# Nanobody design against a molybdopterin synthase sulfur carrier subunit

Target, the molybdopterin synthase sulfur carrier subunit from Acidimicrobiales: MNTETRITVWLPSVLRAHTGGESRALLSGSNVSQILIELVHRYPALRTHLLDDQGMLYPFITIFRNETNIRDLRFLDTELDDGDEVRILPAVAGG

Starting nanobody (both chains numbered sequentially): DVQLVESGGGLVQPGGSLRLSCAASESLFSRSAMAWYRQGPGEQRELVAVISSSGVTIYADSVKGRFTISRDNAKNMVYLLMSNLRPEDTAVYYCNRWQYRPWGQGTQVTVSS

Predicted complex (target, then binder):
């Protein structure tokens, strides 16, 4: 078991009601898709806020690996290194 | 670039069990999260279950406790063990990498007396 891949996942305020108020979670994962699965596994109430009924990530959800939008990387296949940060943000359409 | 074949469907009575199989080509399978989806008559396709490359699972609420997703990375296989089947589980079941639209023919599961 590889316990060395430690990823900090930052959650927007609108999701914190579903994590008991936690603004971040420490998870293990080698890519972004695995981190999303781990997050939903730990906090099942997040599923309907991140995924539609077809299991697809909502398009209004933006995800960063460190400082880079994963759409500029390999999207959900983006690989993660130990100590990386994953930030989950809703896209804001200006009010 | 992943070729997927679903199988194991059939006609079963309520309360019965089935095990679906998904054979995948070698491309990216072992590093990919895999999912089962289903589409019932007149309904939109829905997620049934996900399994990460390390074996962590997510289930739709409607199947939790009755269905089990599993994988065999050495054989590039994903399975869905369905127990205590209900008429509402009648659907075509599809397999793909998670976040990819299913594009196989699927396997029909029909639950009726």
């Amino acid at each position: 078991m590889n316990t060395e891949t430690r990823i900090t996942v930052w959650l927007p305020s609108v999701l914190r009601a579903h994590t008991g108020g936690e603004s971040r979670a420490l998870l293990s994962g080698s890519n972004v898709s695995q981190i999303l699965i781990e997050l939903v596994h730990r906090y099942p109430a997040l599923r309907t806020h991140l995924l539609d009924d077809q299991g697809m990530l909502y398009p209004f959800i933006t995800i960063f690996r460190n400082e880079t939008n994963i759409r500029d990387l390999r999207f959900l296949d983006t690989e993660l290194d130990d100590g990386d940060e994953v930030r989950i943000l809703p896209a804001v359409a200006g009010g | 670039d992943v070729q997927l074949v679903e199988s194991g469907g059939g006609l079963v009575q309520p309360g019965g069990s089935l095990r679906l199989s998904c054979a995948a080509s070698e491309s990216l399978f072992s590093r990919s999260a895999m999912a089962w989806y289903r589409q019932g008559p007149g309904e939109q396709r829905e997620l049934v279950a996900v399994i990460s490359s390390s074996g962590v699972t997510i289930y739709a609420d409607s199947v939790k406790g009755r269905f089990t997703i599993s994988r065999d990375n050495a054989k590039n296989m994903v399975y869905l063990l369905m127990s205590n089947l209900r008429p509402e589980d009648t659907a075509v079941y599809y397999c793909n990498r998670w976040q990819y639209r299913p594009w196989g023919q699927g396997t029909q599961v029909t639950v009726s007396s």

Every structure and binding effect described here is computed, not measured.

## Mutant 1

Q: What is the predicted verdict on swapping the nanobody's CDR2 isoleucine 58 to glutamine?

A: Strongly detrimental. In the starting design, our current lead, Ile58 rests against target Ile37 and Val40. The mutant has no reliable modelled binding arrangement, probably because a polar amide suits this greasy patch poorly.

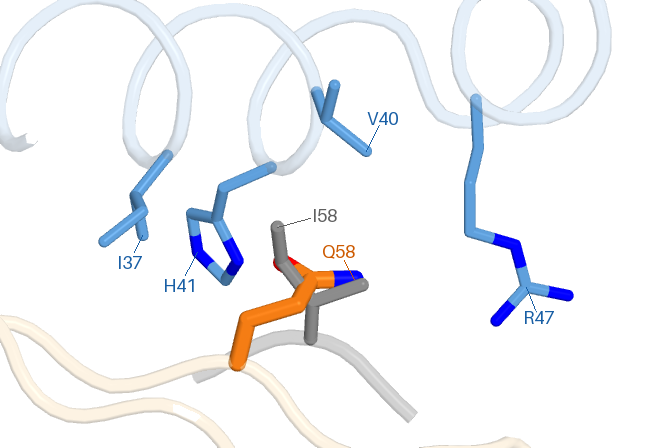
Isoleucine 58 to glutamine near target Ile37 and Val40, with the old side chain gray, the new orange and target residues blue. Here and below, any dashes link polar atoms that lie close in one sampled model; a bond that most other predictions lack is treated as absent in the text.

## Mutant 2

Q: How would serine 52 to isoleucine plus isoleucine 58 to methionine, both in CDR2, change the predicted interaction?

A: They likely wouldn't change it, so the lead stays. Ile52 extends serine's contact with target Ile37 to Gln34 and Glu38. Met58 keeps target Ile37 but trades Val40 for Arg47 and Leu51. Polar contacts appear elsewhere while nanobody Val56 and Thr57 lose contacts, so gains and losses may cancel.

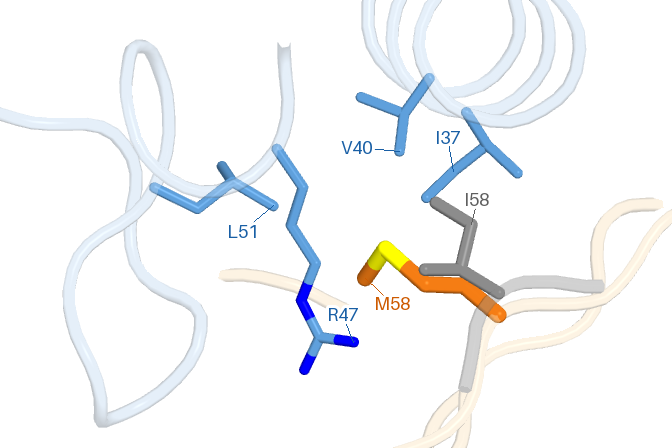
Isoleucine 58 to methionine, with target Ile37, Val40, Arg47 and Leu51.

## Mutant 3

Q: In short, what is the expected effect of CDR2 tyrosine 59 to phenylalanine?

A: Essentially none, and the swap is not kept. The backbone hydrogen bond from Tyr59 to target Arg47 fades to a glancing contact, while nanobody Tyr100 gains a bond to target Asp77. The hydroxyl at 59 seems dispensable.

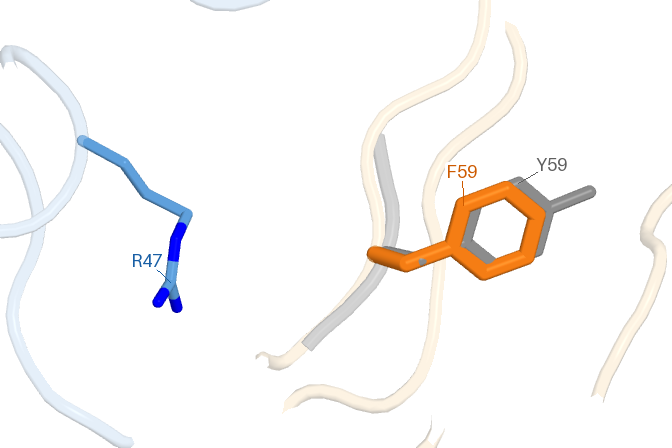
Tyrosine 59 to phenylalanine beside target Arg47.

## Mutant 4

Q: What is the predicted verdict on tyrosine 59 to tryptophan?

A: Neutral, leaving the lead in place. Trp59 keeps the bond to target Arg47, which uses the nanobody's backbone and so probably needs no particular ring. Nanobody Arg97 gains a salt bridge to target Asp77, while Thr57 loses its backbone bond to target His41.

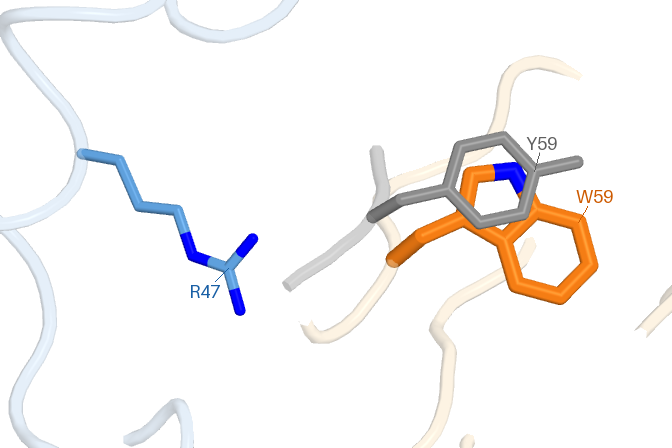
Tyrosine 59 to tryptophan beside target Arg47.

## Mutant 5

Q: How would CDR3 glutamine 99 to glutamate change the modelled interaction?

A: It would weaken it, so Gln99 stays. Both side chains lie against target Met56, Leu57 and Leu76. Glutamine hydrogen-bonds to the target backbone at Gly55 and Leu57, but glutamate keeps only the Leu57 bond. Losing the amide's hydrogen-bond donor likely outweighs new nanobody contacts with target Asp77.

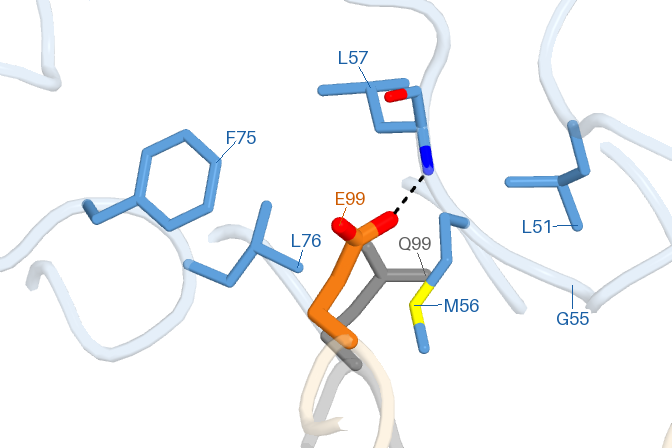
Glutamine 99 to glutamate, with target Gly55, Met56, Leu57 and Leu76.

## Mutant 6

Q: Briefly, what should we expect from serine 52 to arginine?

A: Binding is expected to diminish sharply, and the swap is dropped. Ser52 sits against target Ile37, whereas the mutant finds no dependable placement. A long, charged side chain may be hard to accommodate against this nonpolar residue.

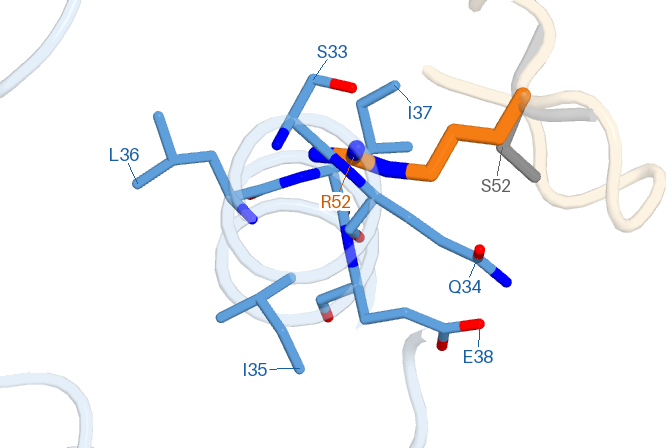
Serine 52 to arginine, overlaid on the earlier design's pose near target Gln34, Ile37 and Glu38.

## Mutant 7

Q: What is the predicted verdict on CDR2 serine 53 to arginine with isoleucine 58 to valine?

A: Neutral, and neither is kept. Ser53 only grazes target Gln34, and Arg53 makes no lasting contact. Val58 keeps target Val40 and exchanges Ile37 for His41, suggesting that a smaller aliphatic residue can serve here.

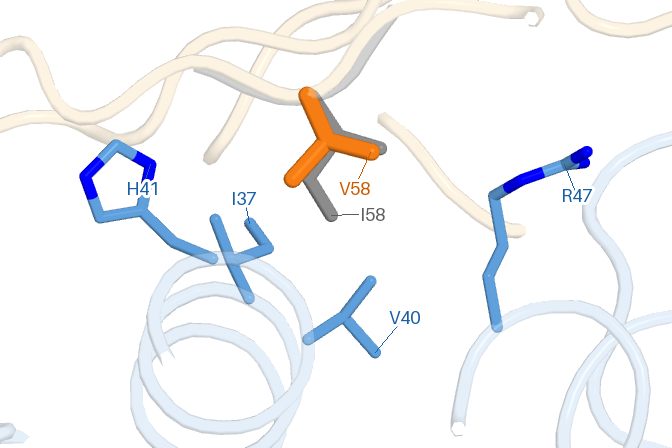
Isoleucine 58 to valine, with target Ile37, Val40 and His41.

## Mutant 8

Q: How would tyrosine 59 to phenylalanine plus CDR3 tryptophan 98 to valine change the predicted interaction?

A: They would weaken it greatly, so both are discarded. No trustworthy complex emerges. Phe59 alone was neutral, which points to position 98. Trp98 nestles against target Ser33, Leu36, Ile37 and Leu51 and hydrogen-bonds to the Gly55 backbone. Valine has neither that broad surface nor a side-chain donor.

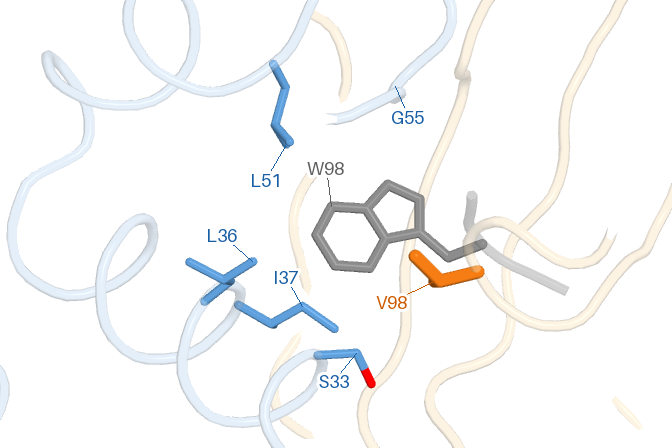
Tryptophan 98 to valine, with target Ser33, Leu36, Ile37, Leu51 and Gly55.

## Mutant 9

Q: What is the expected effect of CDR1 serine 32 to asparagine?

A: It is expected to enhance binding, and this mutant becomes the current lead. Ser32 has no stable target contact, while the longer Asn32 just brushes target Asp77. So faint a contact does not explain the gain.

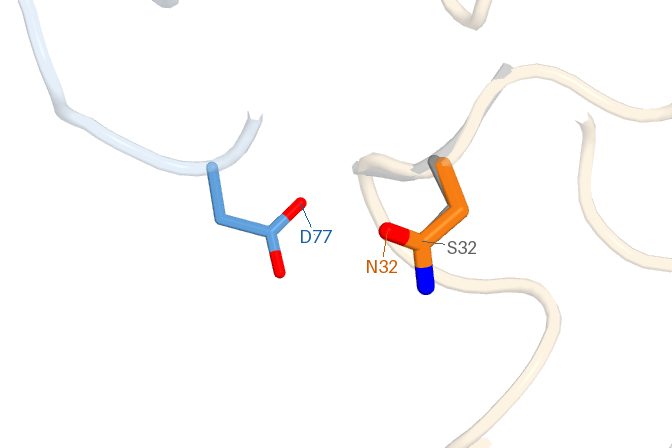
Serine 32 to asparagine near target Asp77.

## Mutant 10

Q: What is the predicted verdict on glutamine 99 to serine?

A: Strongly detrimental, so the lead stands. Gln99 bonds to the target backbone at Gly55 and Leu57 and leans on Met56 and Leu76. Serine, apparently too short, loses both bonds and only skims the surface. Nanobody Thr57 also loses its bond to target His41.

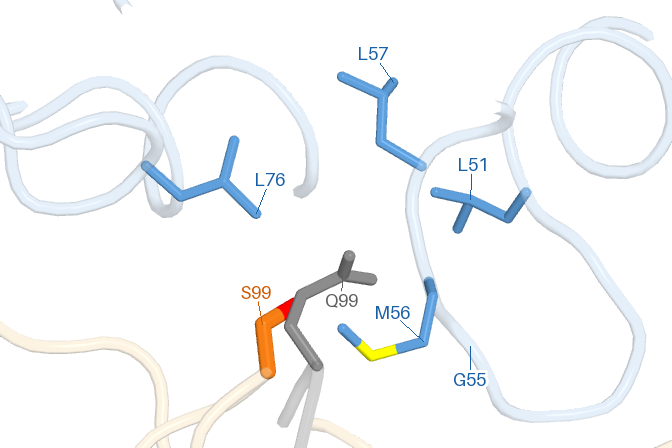
Glutamine 99 to serine, with target Gly55, Met56, Leu57 and Leu76.

## Mutant 11

Q: How would glutamine 99 to phenylalanine change the modelled interaction?

A: It would weaken it greatly, and Gln99 is retained. The ring keeps target Met56 and Leu76 and adds Ser33, Leu36 and Leu51, but cannot make glutamine's two bonds to the backbone. Neither the extra packing nor new hydrogen bonds elsewhere seem to compensate.

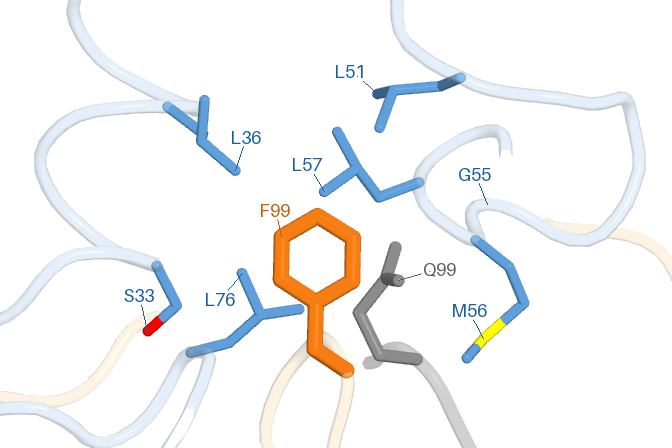
Glutamine 99 to phenylalanine, with target Leu36, Leu51, Gly55, Met56 and Leu76.

## Mutant 12

Q: Briefly, what is the expected effect of isoleucine 58 to tryptophan?

A: Binding is expected to fall steeply, so Ile58 stays. The fit against target Ile37 and Val40 gives way to an uncertain placement of the nanobody. Methionine and valine were tolerated in paired swaps, so the rigid indole is probably too bulky.

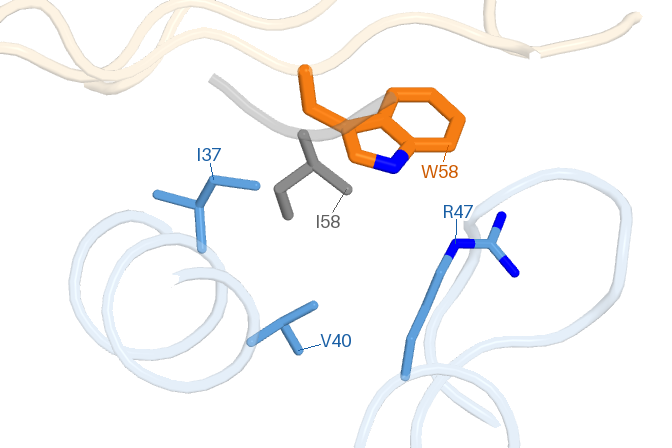
Isoleucine 58 to tryptophan, with target Ile37, Val40 and Arg47.

## Mutant 13

Q: What is the predicted verdict on serine 53 to asparagine with tryptophan 98 to proline?

A: Strongly detrimental, and neither is kept. In the current lead, Ser53 hydrogen-bonds to target Gln34 and Trp98 covers the patch around target Leu36, Ile37 and Leu51. The mutant yields no credible complex. Losing the indole is the likelier cause, given mutant 8, but the swaps are not tested separately.

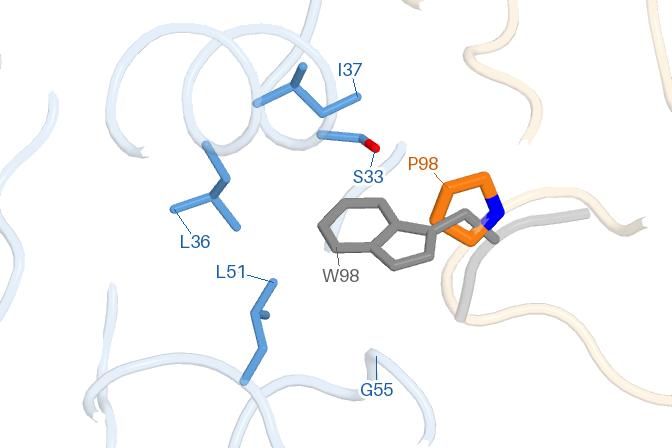
Tryptophan 98 to proline, with target Ser33, Leu36, Ile37, Leu51 and Gly55.

## Mutant 14

Q: How would CDR2 serine 54 to threonine change the predicted interaction?

A: It likely wouldn't change it, and the lead remains. Ser54 lightly touches target Gln34 and Glu38. Thr54 hydrogen-bonds to Gln34, but nanobody Ser53 loses its own bond to that residue, an apparently even trade.

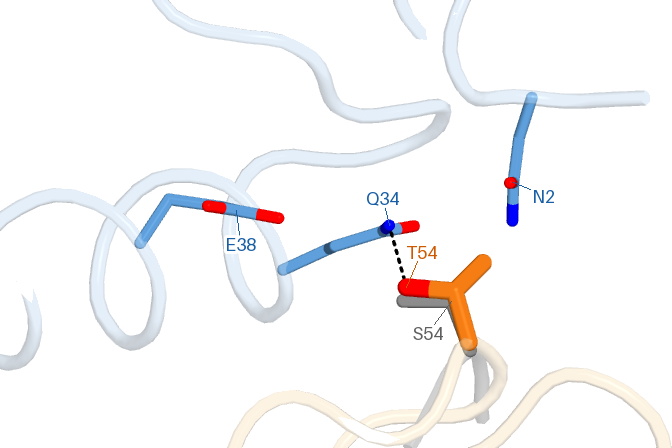
Serine 54 to threonine, with target Gln34 and Glu38.

## Mutant 15

Q: In short, what should we expect from CDR1 alanine 33 to valine with CDR2 valine 56 to threonine?

A: They are expected to enhance binding, and both join the current lead. Ala33 only grazes target Ser33 and Ile37, whereas Val33 packs against both and Gln34. Thr56, shaped like valine, keeps target Ile37, Glu38 and His41, and its hydroxyl adds a bond to Glu38. Nanobody Arg31 and Tyr59 gain backbone bonds, while Thr57 loses one. Neither swap can be credited alone.

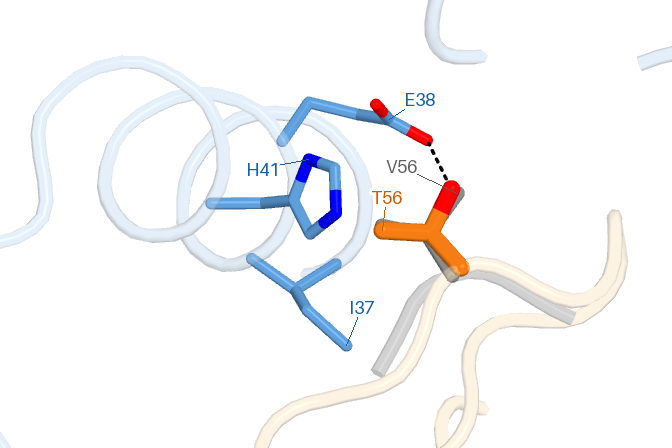
Valine 56 to threonine, with target Ile37, Glu38 and His41.

## Mutant 16

Q: What is the predicted verdict on serine 52 to threonine?

A: Beneficial, making this the current lead. Both residues rest on target Ile37. Nanobody Ile58 gains contact with target His41 and Trp98 with target Ser33, while Val33 loses target Ile37. The added methyl may settle neighboring residues, though the contacts offer no clear explanation.

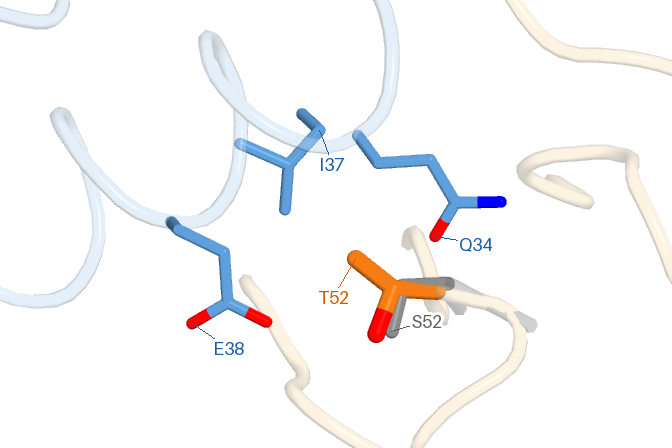
Serine 52 to threonine, with target Gln34, Ile37 and Glu38.

## What this target wants from a binder

Mutant 16 is the best design overall. It carries Asn32, Val33, Thr52 and Thr56, and its predicted binding is far better than the starting design's.

Final sequence: DVQLVESGGGLVQPGGSLRLSCAASESLFSRNVMAWYRQGPGEQRELVAVITSSGTTIYADSVKGRFTISRDNAKNMVYLLMSNLRPEDTAVYYCNRWQYRPWGQGTQVTVSS

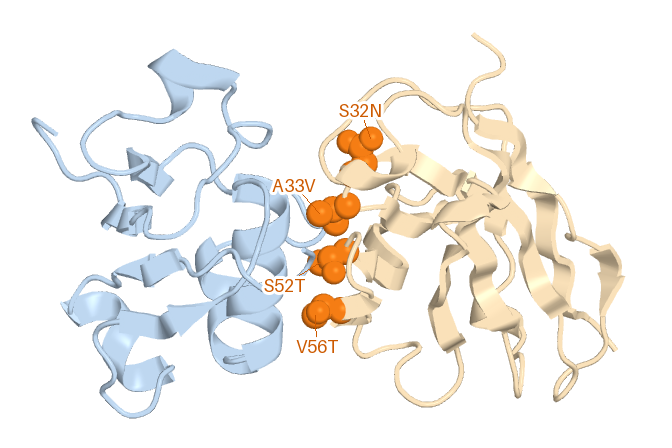
The final complex, with the target pale blue, the nanobody pale orange and side chains that differ from the start as orange spheres.

The predictions favor two CDR3 anchors. Trp98 spreads a large ring over target Leu36, Ile37 and Leu51 while bonding to the Gly55 backbone. Gln99 offers an amide long enough to reach the target backbone at Gly55 and Leu57.

Around target Ile37 and Val40, they favor a medium aliphatic residue at nanobody position 58 and a compact threonine at 52, with Val50 alongside. Small hydroxyl residues at 53, 54 and 56 supply hydrogen bonds to target Gln34 and Glu38. Asn32 is favored for unclear reasons, and Val33 and Thr56 are supported only as a pair. Nanobody Arg31 and Arg97 form modelled salt bridges with target Glu79 and Asp77, though neither is tested by a swap. Position 59 accepts any of the aromatic rings tried.

The predictions argue against replacing Trp98 or Gln99, putting glutamine or tryptophan at 58, and putting arginine at 52.